The target is acyl carrier protein.

Target sequence: MIDRIRTLLSGHPMIPLDFSALSDDANLYDAGLTSFASVQMMLALEEEFDIEFPEAMLTRRTFASLANIADAVTQITRKAA

Starting nanobody, numbered sequentially along the chain: QVQLQESGGGLVQAGGSLRLSCAASGSIESVDFMGWYRQAPGKQRELVAVIDSEGTEYADSVKGRFTISRDNAKNTVYLQMDSLRPEDTAVYYCNAAIVDDKIKLYWGQGTQVTVSS

The two are predicted to dock like this:
């Protein structure tokens, strides 16, 4: 899951972070994730995995690291199954 | 709450121009950025252009042809679309975002743009 997410986000032209250089637990906001880029990231994830993030998950904490994102996406896709 | 109203869509010949408008109302003081997305049938929704207090960004497919601008007095964002091509045919959606401790997105109803050859 995390490797797929890392690949997806590394290819996104509007998210100017080097995800290949970040650990799974690295805080993305400390690494320079902007408000705009966080929204682009959320939308890219919804499109890639054909999901909608629940309103309760739309928080800074959810998008604070690749590990947090993977946990959220896994939780949503597991329930859909 | 932010309400968005799009207008300006329609049918146009290839090479022509259209200007889309998106009027914002409600709690607009908190809006971090606004932009335009489009979705053609059978395709994924894609970002077209975005504007905030720092500047503008465009998708590579529209650079040099589309211009996003803002009229702060009217709380309205515009998308000037020039040199239109049939592949620009899509429903265009206005978007506004508030990003603080929570992430909130607001979408308009969409306006159809059809470019005939």
């Amino acid at each position: 899951m995390i490797d797929r997410i890392r690949t997806l986000l590394s290819g996104h032209p509007m998210i100017p972070l080097d995800f290949s250089a970040l650990s799974d637990d690295a805080n993305l906001y400390d690494a320079g994730l902007t408000s705009f880029a966080s929204v682009q990231m959320m939308l890219a994830l919804e499109e890639e995995f054909d999901i909608e993030f629940p309103e309760a998950m739309l928080t800074r904490r959810t998008f604070a690291s690749l590990a947090n994102i993977a946990d959220a996406v896994t939780q949503i896709t597991r329930k859909a199954a | 709450q932010v309400q968005l109203q799009e207008s300006g869509g329609g049918l146009v010949q290839a090479g022509g121009s259209l200007r889309l408008s998106c009027a914002a109302s409600g709690s607009i003081e908190s809006v971090d950025f606004m932009g335009w997305y489009r979705q053609a049938p059978g395709k994924q929704r894609e970002l077209v252009a975005v504007i905030d207090s720092e500047g503008t960004e465009y998708a590579d497919s529209v650079k040099g042809r589309f211009t996003i601008s803002r009229d702060n007095a009217k709380n309205t964002v515009y998308l000037q679309m020039d040199s239109l091509r049939p592949e620009d045919t899509a429903v265009y959606y206005c978007n506004a975002a508030i990003v603080d401790d929570k992430i909130k997105l607001y979408w308009g109803q969409g306006t159809q743009v059809t470019v005939s050859s």

All structures and binding outcomes here are computed predictions, and none is measured.

What does A59P/V99Y do to the starting nanobody?

Prediction: Computed affinity is about the same, so the starting design remains the current lead. In the binder's CDR3, Val99 rests against target Ser35, while Tyr99 also reaches Val39 and Arg60 and hydrogen-bonds to Tyr29 and Ser38. In CDR2, Pro59 grazes target Met14, as alanine does. The added contacts bring no net gain.

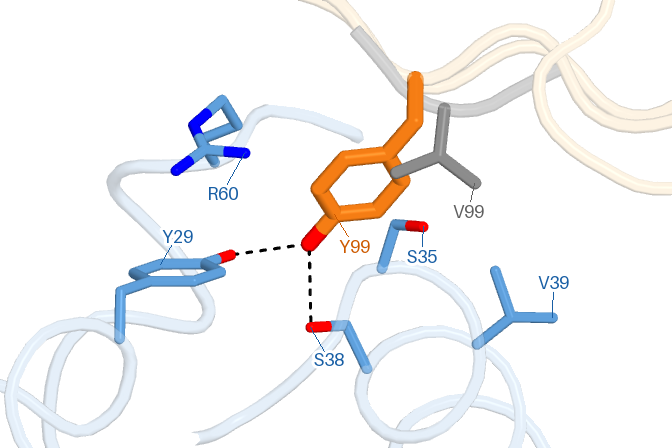
V99Y is shown with the old side chain gray, the new one orange, and target Tyr29, Ser35, Ser38, Val39 and Arg60 blue. Dashes in these pictures mark polar contacts in a single prediction; the text follows the consensus of the predictions, so the two can differ.

How does V99D/D100S fare?

Prediction: It is predicted to impair binding and is dropped. In the lead, Val99 meets target Ser35 and Asp100 brushes target Arg60. The variant cannot be placed reliably, though partly burying a charge at position 99 may be costly.

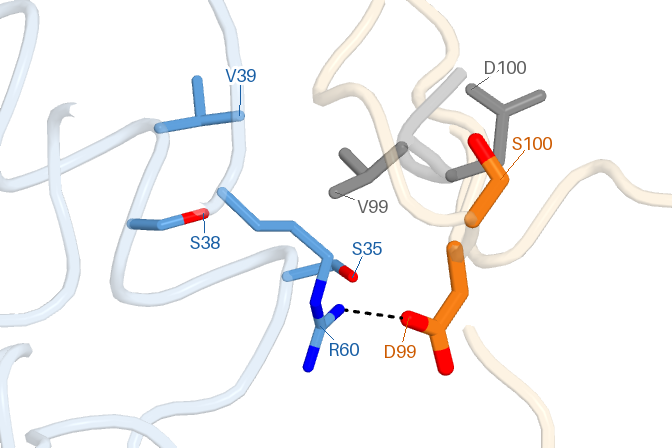
V99D/D100S is shown near target Ser35, Ser38 and Arg60.

What follows from V99L/I103P?

Prediction: Predicted affinity is far lower, and the lead stands. Binder Ile103 lies against target Leu58 and Phe63 and forms a backbone hydrogen bond with Leu58. Proline lacks an amide hydrogen and could disrupt that pairing, but the variant's placement is uncertain and Leu99 may contribute.

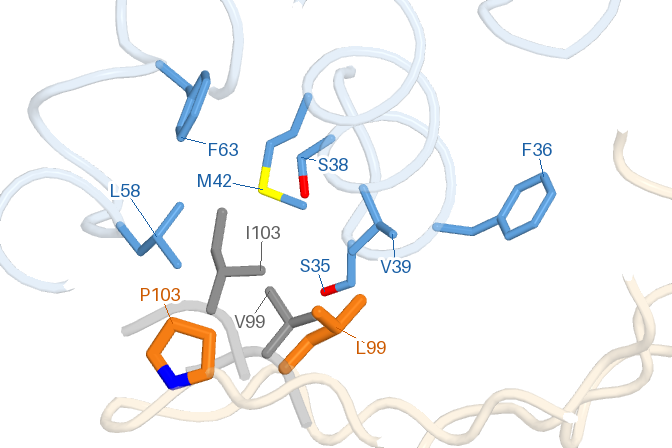
V99L/I103P is laid onto the earlier design's pose beside target Ser35, Leu58 and Phe63.

What happens with F33L/V50M, in CDR1 and CDR2?

Prediction: The variant roughly ties in silico and is not kept. Binder Phe33 contacts target Phe36 and Val39, whereas Leu33 contacts Ser35 and Phe36. Met50, like valine, meets target Phe36. Binder Glu57 also reaches that ring and Lys104 gains a salt bridge to target Glu55, without net benefit.

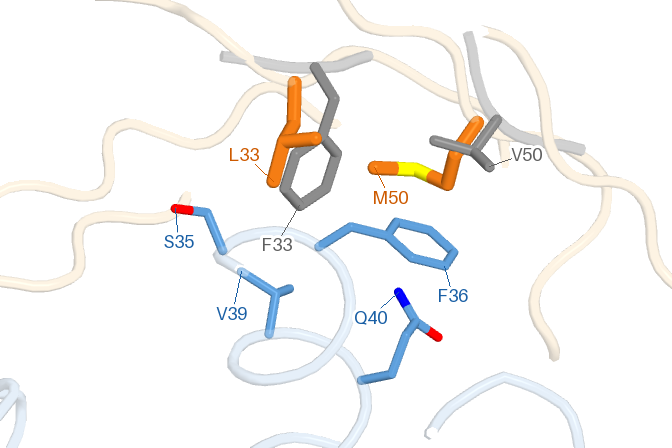
F33L/V50M is shown with target Ser35, Phe36 and Val39.

How does the complex respond to F33M/D101Y/L105Y?

Prediction: These mutations are predicted to destabilize it greatly and are discarded. In the lead, Phe33 covers target Phe36, Asp101 pairs with the backbone of target Arg60, and Leu105 nestles among target Val39, Met42 and Leu43. Tyrosine might crowd that last patch, but no dependable geometry emerges to show a cause.

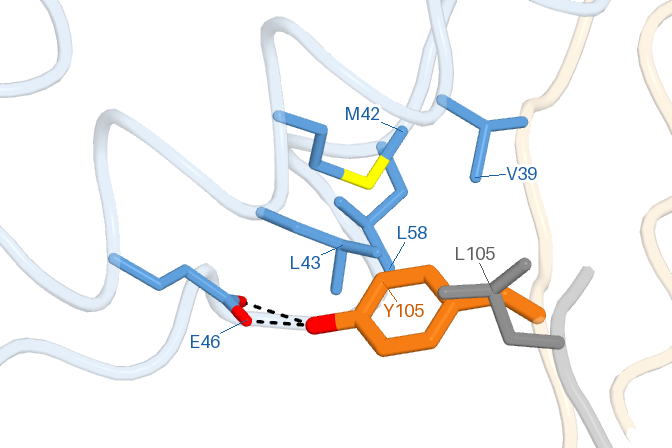
L105Y is shown with target Val39, Met42 and Leu43.

What is the effect of F33Y/V50S?

Prediction: Modelled binding is essentially unchanged, and the lead stays. Tyr33 keeps phenylalanine's contacts with target Phe36 and Val39, and Ser50 still touches Phe36. This edge of the site seems to tolerate hydroxyl groups.

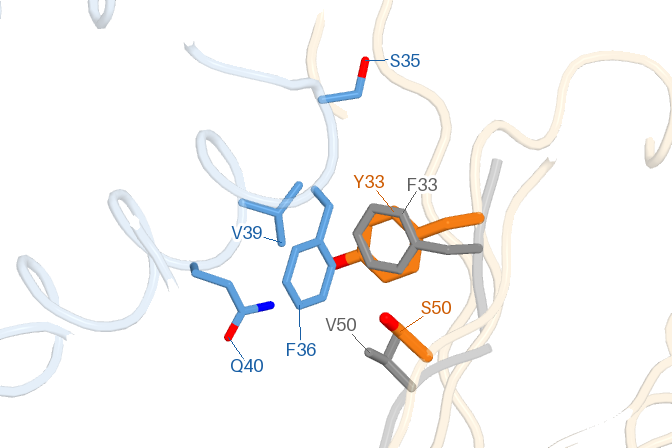
F33Y/V50S is shown with target Phe36 and Val39.

How does F33L/V50H compare?

Prediction: It outperforms the lead in silico and replaces it. Leu33 again trades target Val39 for Ser35, and His50 takes valine's place against target Phe36. Binder Glu57 gains contact with Phe36, while Trp107 loses target Leu43. Only position 50 differs from F33L/V50M, so histidine is favored over methionine, perhaps through ring-to-ring packing.

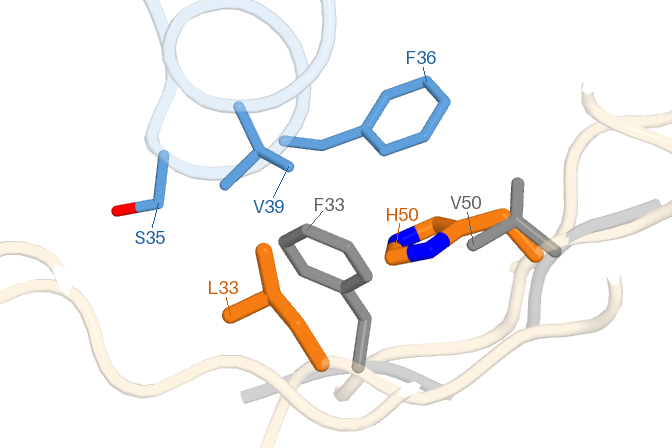
F33L/V50H is shown with target Ser35, Phe36 and Val39.

What does D52Y/I103L do?

Prediction: It is predicted to impair binding severely and is set aside. The lead's Asp52 only skims target Phe36, while Ile103 fits against target Leu58 and Phe63. Tyrosine's bulk or leucine's different branching could be responsible, but the variant has no trustworthy bound structure.

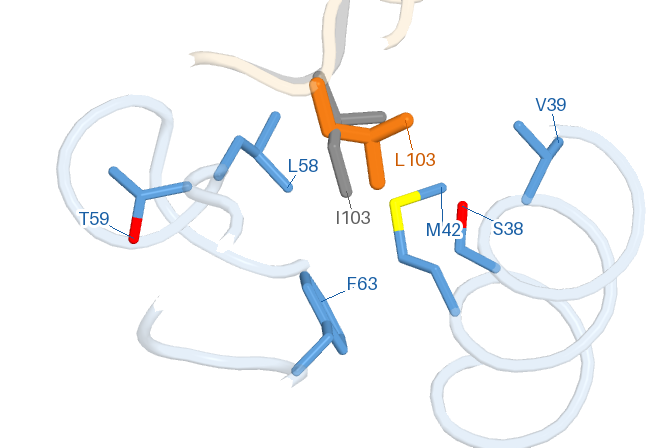
I103L is shown with target Met42, Leu58 and Phe63.

How does H50V/K102E fare?

Prediction: Predicted affinity is lower, so the lead holds. Val50 still meets target Phe36, but binder Leu47 loses target Met14. Position 102 only brushes target Leu58 and Thr59 with either charge. Losing the histidine ring is a plausible cause, although the charge reversal may also matter.

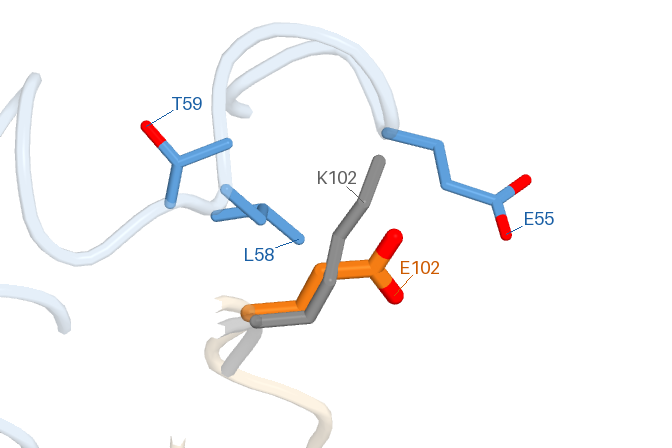
K102E is shown near target Glu55, Leu58 and Thr59.

What comes of E57K/A59P in CDR2?

Prediction: The pair is predicted to stabilize the complex and is carried forward. Binder Glu57 touches target Phe36, and Lys57 adds Met14, possibly because its longer hydrocarbon stem suits these nonpolar residues. Position 59 still only grazes Met14. Proline may stiffen the loop, and neither mutation can take sole credit.

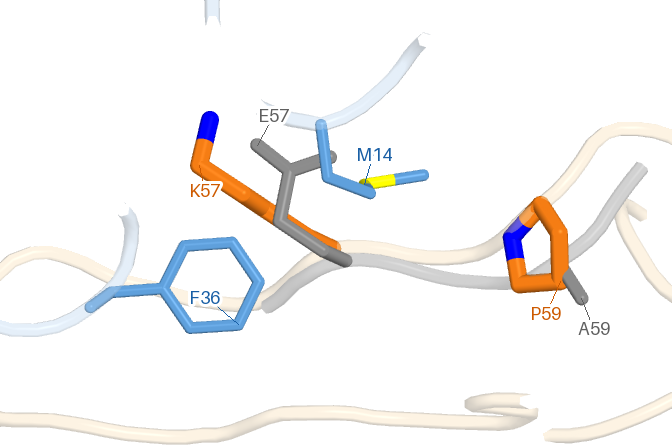
E57K/A59P is shown with target Met14 and Phe36.

What is the effect of H50Y/A97W/L105K?

Prediction: The variant underperforms in silico and is dropped. Tyr50 reaches target Val39 as well as Phe36. Where Ala97 scarcely meets target Val39, Trp97 covers Val39, Met42 and Leu43. Lys105 gives up leucine's hold on that patch for a salt bridge to target Glu46, and Lys57 loses target Met14. The new contacts may not make up for the leucine or histidine.

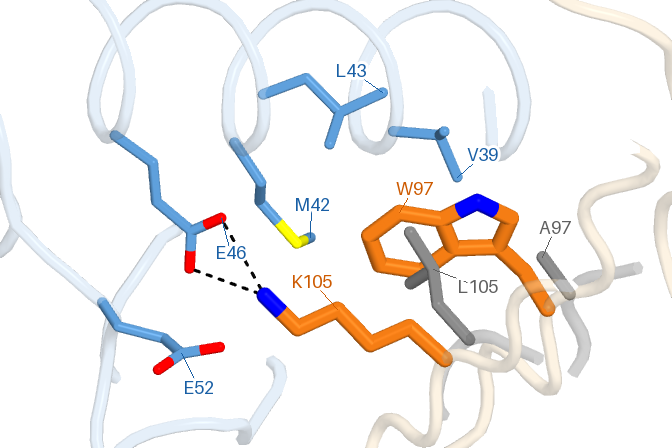
A97W/L105K is shown with target Val39, Met42, Leu43 and Glu46.

What happens with D32N/V99Y/D101E?

Prediction: Predicted affinity is higher, and this becomes the current lead. Tyr99 extends beyond valine's contact with target Ser35 to Val39, and hydrogen-bonds to Tyr29 and Ser38. Asp101 by now only grazes target Thr59 and Arg60, whereas the longer Glu101 makes a backbone hydrogen bond and a salt bridge with Arg60. Position 32 has no steady contact either way.

Binder Leu33, Lys57 and Leu105 lose target Phe36, Met14 and Val39, respectively. Since A59P/V99Y is neutral in the starting design, the gain may depend on Glu101 or on the combination.

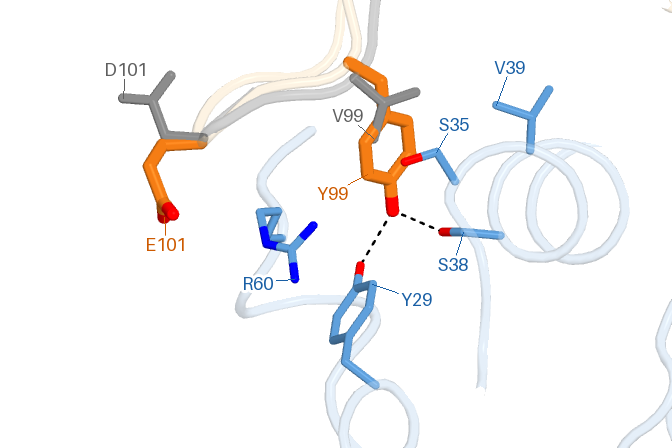
V99Y/D101E is shown with target Tyr29, Ser38 and Arg60.

How does P59E/Y99N/K102V compare?

Prediction: It is predicted to destabilize the complex sharply and is not kept. Asn99 hydrogen-bonds to target Ser35 and Ser38 but lacks tyrosine's reach to Tyr29 and Val39. Glu59 only skims target Met14, against which Pro59 now rests, and Val102 stays peripheral. Glu101 loses its salt bridge to target Arg60. Hydrogen bonds alone appear insufficient compensation.

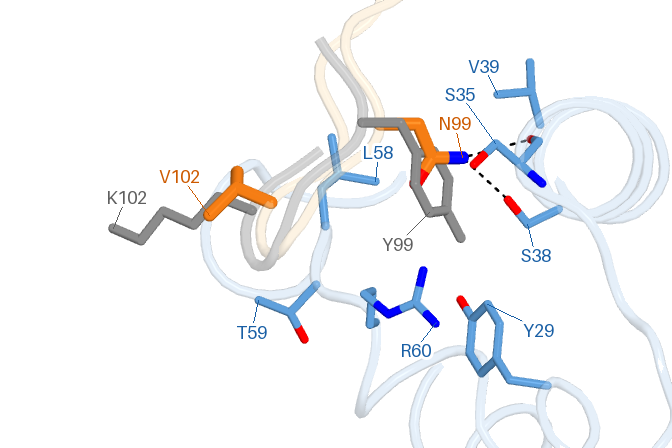
Y99N/K102V is shown with target Tyr29, Ser35, Ser38 and Leu58.

What does I28T/H50V do?

Prediction: Predicted affinity is much lower, and the lead remains. Binder position 28 has no steady target contact before or after. Val50 keeps target Phe36, and Leu33 and Leu105 regain their lost contacts, but the Glu101 salt bridge disappears. Both variants carrying H50V lose ground, which suggests that histidine matters, though its own contacts do not show why.

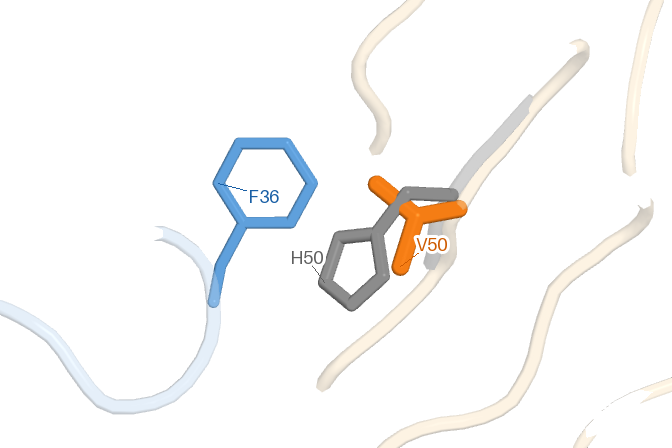
H50V is shown with target Phe36.

What follows from Y99T/I103V?

Prediction: It underperforms by a wide margin in silico and is discarded. Of tyrosine's target partners, Thr99 keeps only Ser35. Val103 retains the backbone bond to target Leu58 but loses Thr59 and Phe63, and the Glu101 salt bridge goes too. The smaller side chains probably leave this surface underfilled.

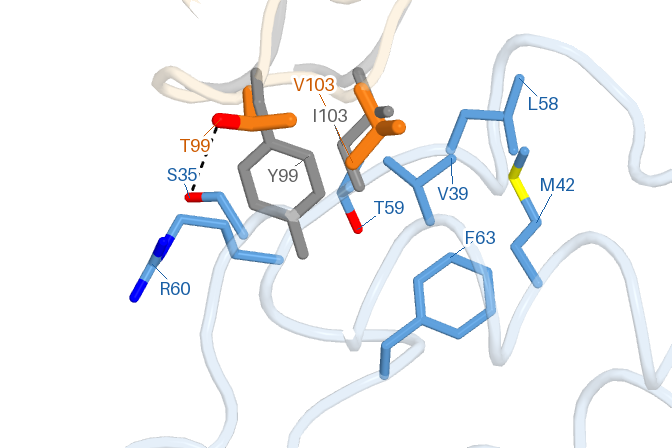
Y99T/I103V is shown with target Ser35, Leu58 and Phe63.

How does I103V/L105I fare?

Prediction: The pair is predicted to impair binding, so the lead is unchanged. Val103 holds target Leu58 and Thr59 but loses Phe63, while Ile105 meets target Met42 as leucine does. Binder Gln44 gains a hydrogen bond to target Glu47. The missing Phe63 contact, common to both I103V variants, is a likely cost.

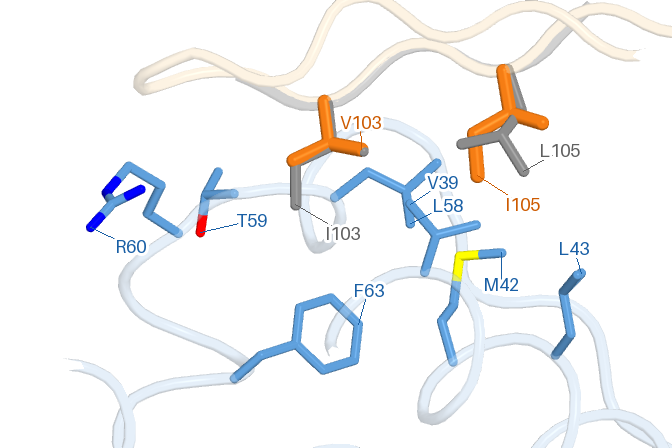
I103V/L105I is shown with target Met42, Leu58, Thr59 and Phe63.

The best design overall carries D32N/F33L/V50H/E57K/A59P/V99Y/D101E. Its interface is confidently modelled, and its predicted affinity is far higher than the starting nanobody's.

Final sequence: QVQLQESGGGLVQAGGSLRLSCAASGSIESVNLMGWYRQAPGKQRELVAHIDSEGTKYPDSVKGRFTISRDNAKNTVYLQMDSLRPEDTAVYYCNAAIYDEKIKLYWGQGTQVTVSS

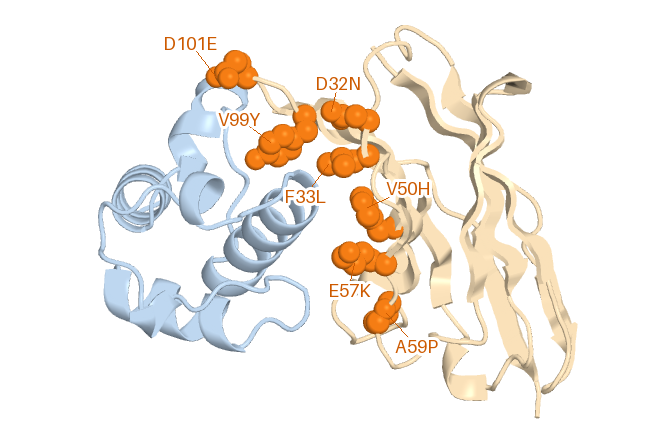
The final complex is shown with the target pale blue, the binder pale orange and the mutated side chains as orange spheres.

The predictions favor a binder whose CDR3 combines close packing with well-placed polar groups. That means tyrosine at 99 for target Tyr29, Ser35, Ser38 and Val39, glutamate at 101 for Arg60, isoleucine at 103 for Leu58 and Phe63, and leucine at 105 for Met42. Around target Phe36 and Met14, they favor binder His50, Lys57 and Pro59, with Leu33 nearby on target Ser35. The framework contributes too: binder Tyr37 hydrogen-bonds to target Gln40, while Leu47 and Trp107 cover nonpolar surface.

The predictions disfavor variants with small polar residues at 99, replacements for Ile103 or Leu105, or a return to valine at 50, although each of these appears only alongside other mutations. Extra contacts or a new salt bridge do not by themselves ensure higher predicted affinity.